# Shaping a minibinder against a Synechococcus DUF1257 protein

The target was a DUF1257 domain-containing protein from an unclassified Synechococcus, possibly just one domain of it. The binding site ran along a helical face, with strands and loops on either side.

Target sequence: MSHLSILPTALDDPERLQVVLQEQGYKVTRRTILFTLGSGHIPVEVLASKGSIRFGWRQLPGQQCLDLVTDLGHDAAHPFYQQLLSQIIRRYALHQAMTSIPGLQDQGYTVEAPQDFAVSR

Starting minibinder: MSEESLREALIKQIMKILLKNAERILEKLREEDDEELRELLAEILKNLAEVPKIVVKKPSSKSSS

The predicted pose of the binder on its target:
Amino acid sequence: MSHLSILPTALDDPERLQVVLQEQGYKVTRRTILFTLGSGHIPVEVLASKGSIRFGWRQLPGQQCLDLVTDLGHDAAHPFYQQLLSQIIRRYALHQAMTSIPGLQDQGYTVEAPQDFAVSR
Amino acid sequence: MSEESLREALIKQIMKILLKNAERILEKLREEDDEELRELLAEILKNLAEVPKIVVKKPSSKSSS
């Protein structure tokens, strides 16, 4: 049985998403195919993988934001899937905010986040 | 701009982005209830609670630990 989930996100920059994913240790492939267990091959703008876990984001024509594509029978069964996904979203938000605030990185300020990072893996 | 002002601007931007994602998850849940999405929403809300703990430090020696 195919259990494909499409979640609209507020992530609209595939290049930023790629940088964030790579910082978290994922291998990132752009403009590729997500292969599902049931049927269907889903074109995705960003595919991230690390070990047995993967995340795929699709960007439909005319759509600003990326959609997360999940094979629920496979991807969502991975332990910590939701925690890892939320960490990716959090890191994306941090990266976007840091690059949008004048003077923050240019003047060498550093940002320290709480222990949420220590729970990942 | 002071460290406090930078910190508050950073926090506002991060919360704005996380809240937008939470809103999209909520809209999806209203269309189609899903335990996995409820878990993701809970994780994002947990991250929102941690955002005010973010610290911005001046450029000096080993400020990162």
């Amino acid at each position: 049985m195919s259990h494909l989930s499409i979640l609209p996100t507020a992530l609209d920059d595939p290049e930023r998403l790629q940088v964030v994913l790579q910082e978290q240790g994922y291998k990132v492939t752009r403009r590729t195919i997500l292969f599902t267990l049931g049927s269907g091959h889903i074109p995705v703008e960003v595919l991230a993988s690390k070990g047995s876990i993967r995340f795929g984001w699709r960007q439909l024509p005319g759509q600003q934001c990326l959609d997360l594509v999940t094979d629920l029978g496979h991807d969502a069964a991975h332990p910590f899937y939701q925690q890892l996904l939320s960490q990716i979203i959090r890191r994306y938000a941090l990266h976007q905010a840091m690059t949008s605030i004048p003077g923050l990185q240019d003047q060498g300020y550093t940002v320290e986040a709480p222990q949420d990072f220590a729970v990942s893996r | 701009m002071s460290e406090e002002s930078l910190r508050e601007a950073l926090i506002k931007q991060i919360m704005k982005i996380l809240l937008k994602n939470a809103e999209r998850i909520l809209e999806k849940l209203r269309e189609e209830d899903d335990e996995e999405l409820r878990e993701l929403l809970a994780e994002i809300l947990k991250n929102l609670a941690e955002v005010p703990k973010i610290v911005v430090k001046k450029p000096s020696s080993k400020s990162s630990s």

The 65-residue binder laid two helices against this site and paired a short strand with target residues Thr110 to Glu112. Every structure and outcome here was a prediction, with no laboratory measurement of affinity behind it. Each mutant was made from the running best binder and compared with it.

## 1. Position 63

Changing serine 63 to valine left the design scoring about level with the running best. Neither side chain made steady contact with the target from this tail position, and serine stayed.

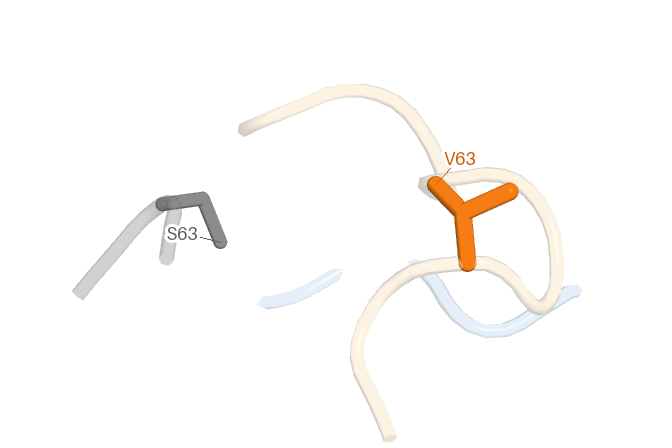
Serine 63 to valine, old side chain gray and new orange, with no target residue (otherwise blue) near enough to draw. In every panel, a dashed line is a polar contact in that particular model; some don't hold up in repeat predictions, and the text doesn't count them.

## 2. Positions 50, 54 and 56

Glutamate 50 to arginine, isoleucine 54 to asparagine and valine 56 to phenylalanine together scored far below the running best. Binder Glu50 had only grazed target Pro114, while Ile54 and Val56 had rested against target Ala113 and Tyr109. The mutant could not be placed reliably, so disruption around the strand remained a guess.

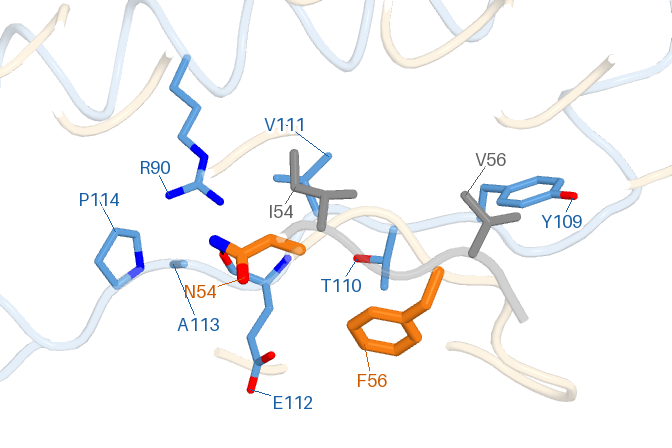
Isoleucine 54 to asparagine and valine 56 to phenylalanine, near target Tyr109 through Pro114.

## 3. Positions 33, 40 and 47

The next mutant combined aspartate 33 to glutamate, leucine 40 to methionine and asparagine 47 to aspartate, and it scored far lower. Position 33 made no steady contact either way. Binder residue 40 left target Gln82, Leu85 and Ser86 for Leu7. Residue 47 traded its hydrogen bonds with target Ser86 for a salt bridge to Arg90. Losing hold around that serine may have mattered, but no mutation was tested alone.

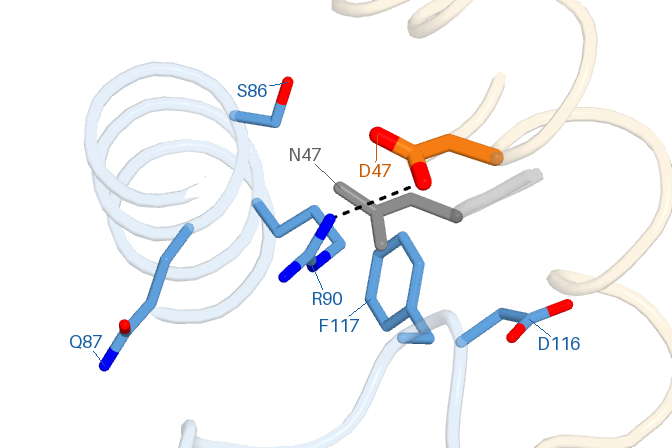
Asparagine 47 to aspartate, with target Ser86, Arg90 and Phe117.

## 4. Position 53

On its own, lysine 53 to methionine scored below the running best. Both side chains touched target Pro114, and a salt bridge even appeared between binder Glu50 and target Arg90. The contacts did not explain the decline.

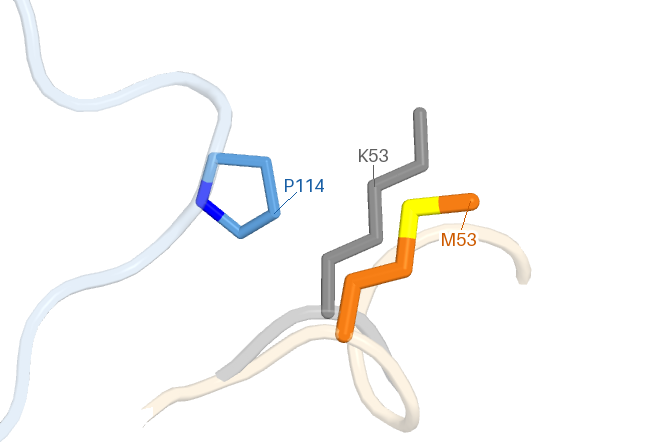
Lysine 53 to methionine, beside target Pro114.

## 5. Position 21

With asparagine 21 to valine, the design scored about the same. Valine gave up the hydrogen bond to the backbone of target Ala10 but kept contact with Ile89. New packing elsewhere, including binder Ile44 against target Ser86 and Ile89, may have compensated. Asparagine was retained.

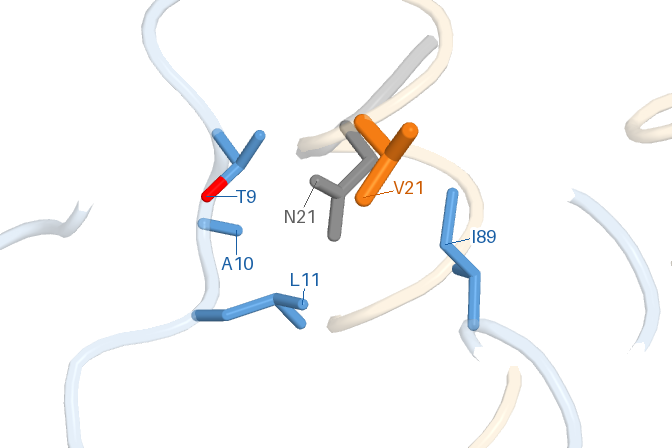
Asparagine 21 to valine, with target Ala10 and Ile89.

## 6. Position 13

Glutamine 13 to isoleucine scored above the running best and replaced it. In the binder's first helix, glutamine had touched target Ala97; isoleucine reached Ile101 as well. A branched hydrocarbon probably suited this nonpolar patch better than an amide did.

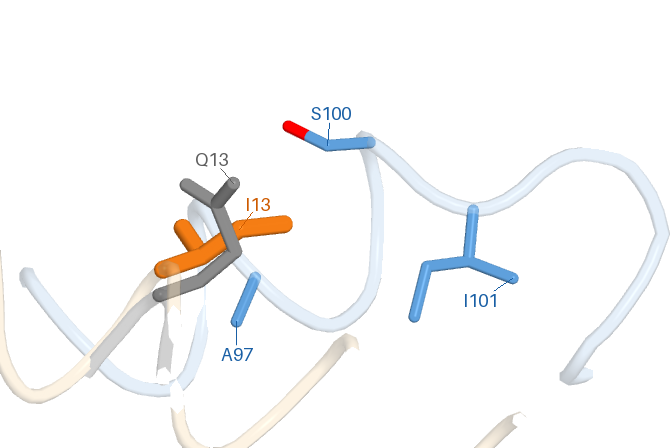
Glutamine 13 to isoleucine, facing target Ala97, Ser100 and Ile101.

## 7. Position 14

One residue along, isoleucine 14 to methionine scored lower. Methionine kept target Ala93 and Leu94 but lost Ala97, and binder Leu10 lost target Val111. The compact, branched isoleucine apparently fitted better than a flexible chain.

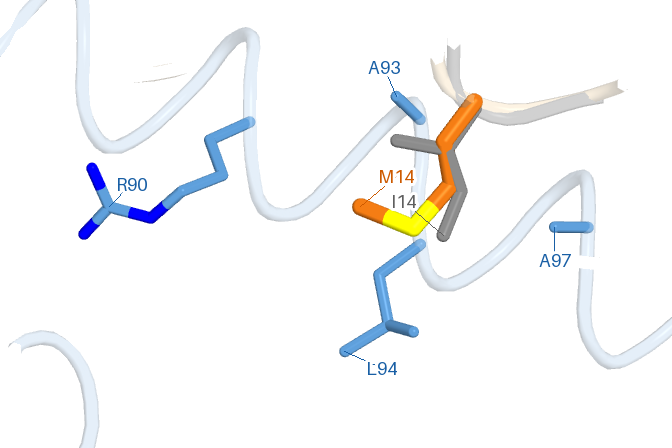
Isoleucine 14 to methionine, against target Ala93, Leu94 and Ala97.

## 8. Positions 10, 40 and 58

A mutant carrying leucine 10 to threonine, leucine 40 to isoleucine and lysine 58 to arginine scored below the running best. Binder Leu10 had nestled among target Ala97, Met98, Ile101, Leu104 and Val111; the smaller, polar threonine reached only Val111. Residue 40 lost target Ser86, while residue 58 kept Tyr109. The underfilled hydrophobic pocket was a plausible cause, though it was not isolated.

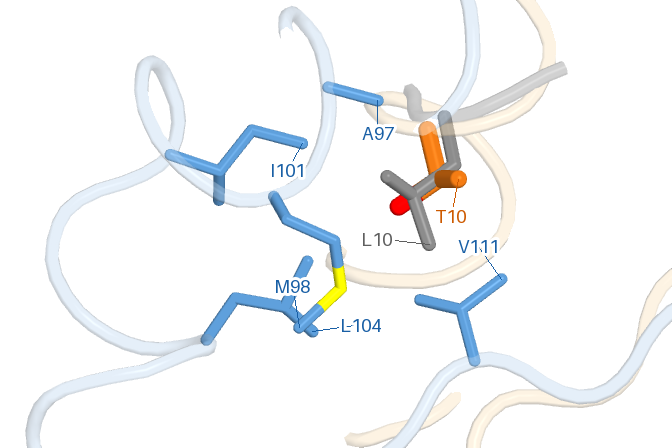
Leucine 10 to threonine, among target Ala97, Met98, Ile101, Leu104 and Val111.

## 9. Positions 43, 44 and 50

Glutamate 43 to tyrosine, isoleucine 44 to valine and glutamate 50 to proline left the design scoring far below the running best. The original residues had met target Gln83 and Ser86, brushed Ser86 and Ile89, and touched Gln115, respectively. No dependable pose emerged. Proline may have strained the backbone just beyond the binder's second helix, but the other mutations could equally have contributed.

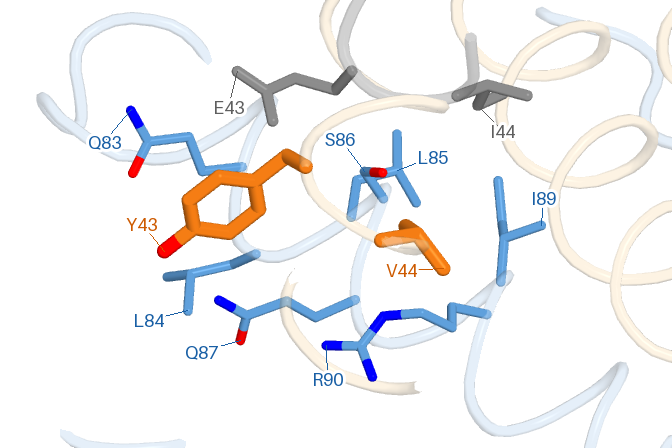
Glutamate 43 to tyrosine and isoleucine 44 to valine, overlaid on the earlier pose near target Gln83, Ser86 and Ile89.

## 10. Positions 21, 37 and 39

Together, asparagine 21 to arginine, leucine 37 to tyrosine and glutamate 39 to serine scored much lower. Binder Asn21 had hydrogen-bonded to target Ala10, Leu37 had touched target Leu7, and Glu39 had touched target Gln82. The new pose was too uncertain to interpret. Since valine had been tolerated at 21, crowding seemed likelier than loss of that hydrogen bond alone.

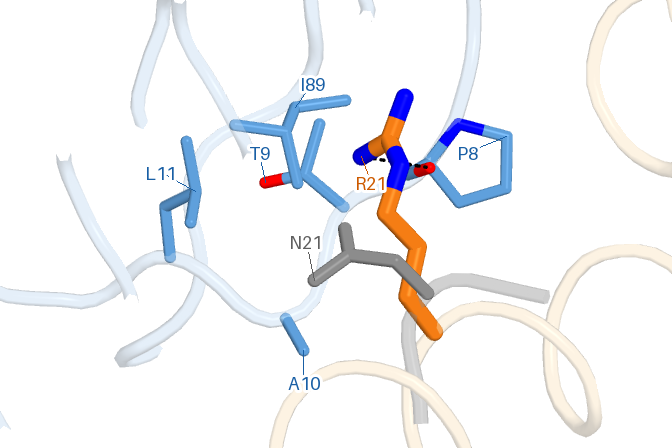
Asparagine 21 to arginine, near target Ala10, Leu11 and Ile89.

## 11. Positions 6, 36 and 40

Next came leucine 6 to glutamine, glutamate 36 to proline and leucine 40 to isoleucine, which scored below the running best. Binder Gln6 still met target Leu104 and Tyr109, but brought a polar group to a greasy surface. Proline hardly reached target Gln82, which glutamate had contacted, and isoleucine again lost target Ser86. Any of these could have been costly.

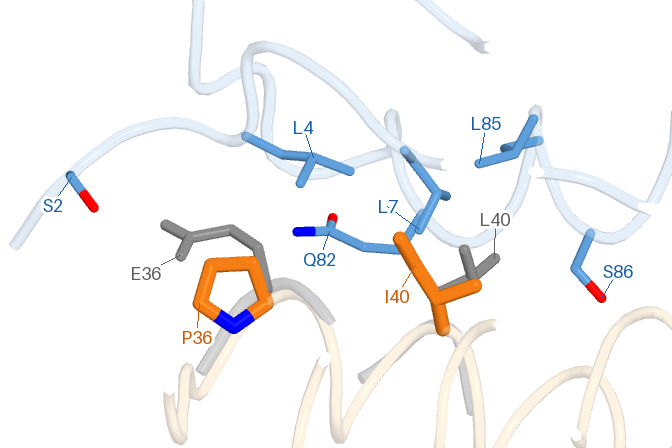
Leucine 40 to isoleucine and glutamate 36 to proline, with target Gln82, Leu85 and Ser86.

## 12. Positions 28, 36 and 53

Lysine 28 to glutamate, glutamate 36 to leucine and lysine 53 to glutamine scored far beneath the running best. Binder Lys28 had hydrogen-bonded to the backbone of target Ile6, a role glutamate's side chain was poorly suited to fill. Residues 36 and 53 had touched target Gln82 and Pro114. With no trustworthy pose, the cause stayed open.

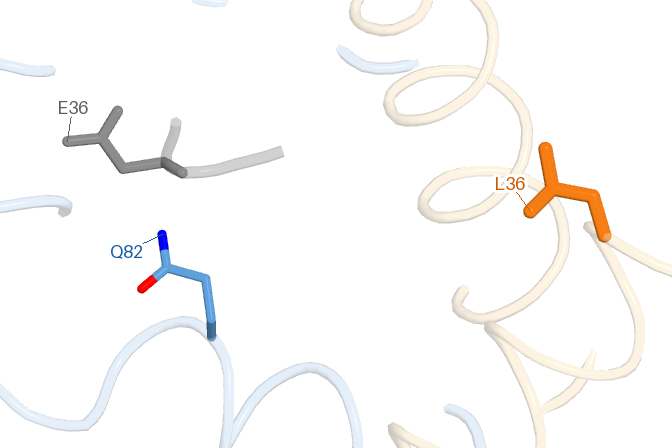
Glutamate 36 to leucine, superimposed on the earlier pose beside target Gln82.

## 13. Positions 18, 21 and 43

The combination of leucine 18 to methionine, asparagine 21 to histidine and glutamate 43 to aspartate scored far lower. Binder residue 18 moved from target Ile89 and Ala93 to Arg90. Histidine preserved the bond to target Ala10 and added Leu11, while the shorter aspartate only skimmed target Gln83 and Ser86. Binder Ile25 also lost target Leu7, and Lys28 its bond to target Ile6, suggesting a wider loosening.

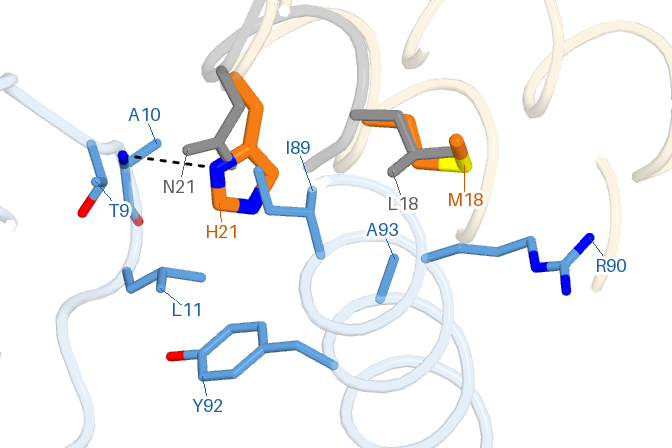
Asparagine 21 to histidine and leucine 18 to methionine, with target Ala10, Ile89, Arg90 and Ala93.

## 14. Positions 6, 17 and 40

With leucine 6 to valine, isoleucine 17 to valine and leucine 40 to methionine, the mutant scored below the running best. The shortened binder residues 6 and 17 lost target Tyr109 and Gln96, respectively, and methionine kept only target Leu85. Thinner packing along both helices was the likely explanation.

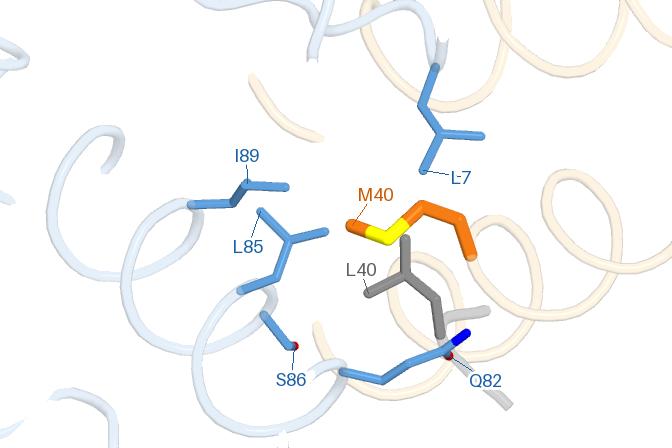
Leucine 40 to methionine, near target Gln82, Leu85 and Ser86.

## 15. Positions 18, 36 and 50

Leucine 18 to tyrosine, glutamate 36 to glycine and glutamate 50 to lysine scored above the running best, and all were carried forward. Binder Tyr18 kept target Ala93 and exchanged Ile89 for Arg90, whose long side chain could suit an aromatic neighbor. Glycine gave up target Gln82. Residue 50 left target Gln115 and made a backbone hydrogen bond with Arg90. Binder Leu40 also shifted from target Leu85 toward Tyr81. The gain belonged to the combination.

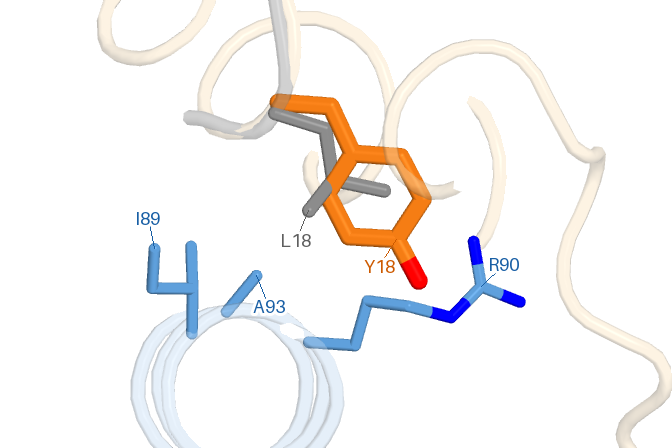
Leucine 18 to tyrosine, with target Ile89, Arg90 and Ala93.

## 16. Positions 25, 40 and 47

Isoleucine 25 to leucine, leucine 40 to methionine and asparagine 47 to aspartate scored higher, becoming the running best. Binder residue 25 remained at the interface's fringe. Methionine kept target Tyr81 and Gln82 and added Leu7 and His78. Aspartate held the hydrogen bond to target Ser86, though the backbone bond to Arg90 disappeared. Both mutations had appeared in mutant 3, which scored far below its parent, so their value probably depended on the surrounding sequence.

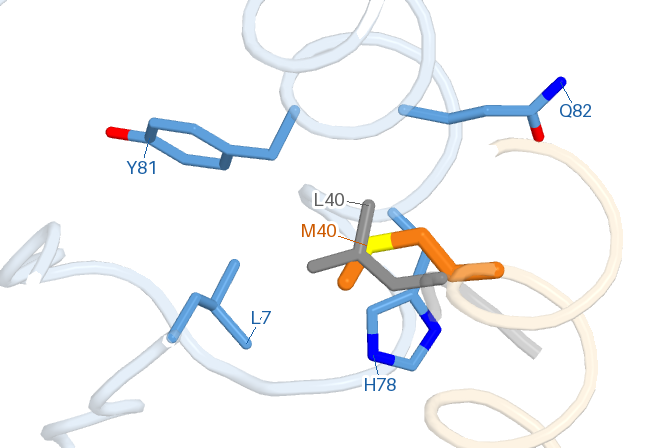
Leucine 40 to methionine, among target Leu7, His78, Tyr81 and Gln82.

## What the predictions favored

Mutant 16 was the overall best, scoring far above the start with a confidently predicted interface. It carried Ile13, Tyr18, Leu25, Gly36, Met40, Asp47 and Lys50.

Final sequence: MSEESLREALIKIIMKIYLKNAERLLEKLREEDDEGLREMLAEILKDLAKVPKIVVKKPSSKSSS

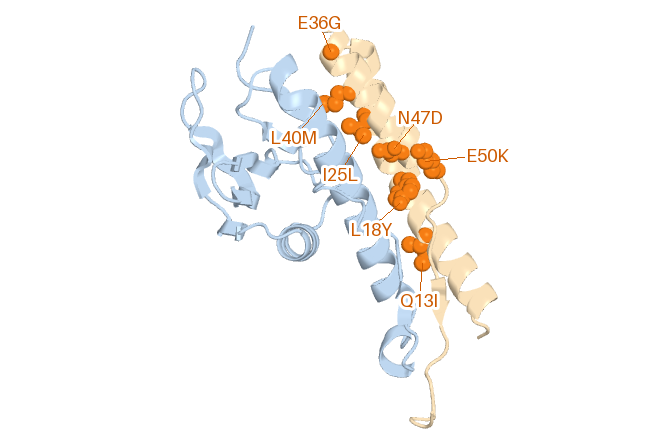
The final complex, target pale blue and binder pale orange, with side chains changed from the start as orange spheres.

The predictions favored full-sized aliphatic side chains at binder positions 6, 10, 13, 14 and 17, covering the target's largely nonpolar surface from Ala93 to Val111. Isoleucine at 13 was the only improvement isolated by a single mutation. Binder Tyr18 against target Arg90, Met40 beside target Tyr81, and Asp47 bonded to target Ser86 were favored only in combinations. Position 21 accepted asparagine or valine, while binder Val55 and Lys57 maintained the backbone pairing with the target's strand.

The predictions argued against methionine at binder positions 14 and 53. Less certainly, since these mutations came in groups, they discouraged smaller or polar residues at 6 and 10, shortening residue 17, bulk at 21, and disturbing the nonpolar residues around the paired strand.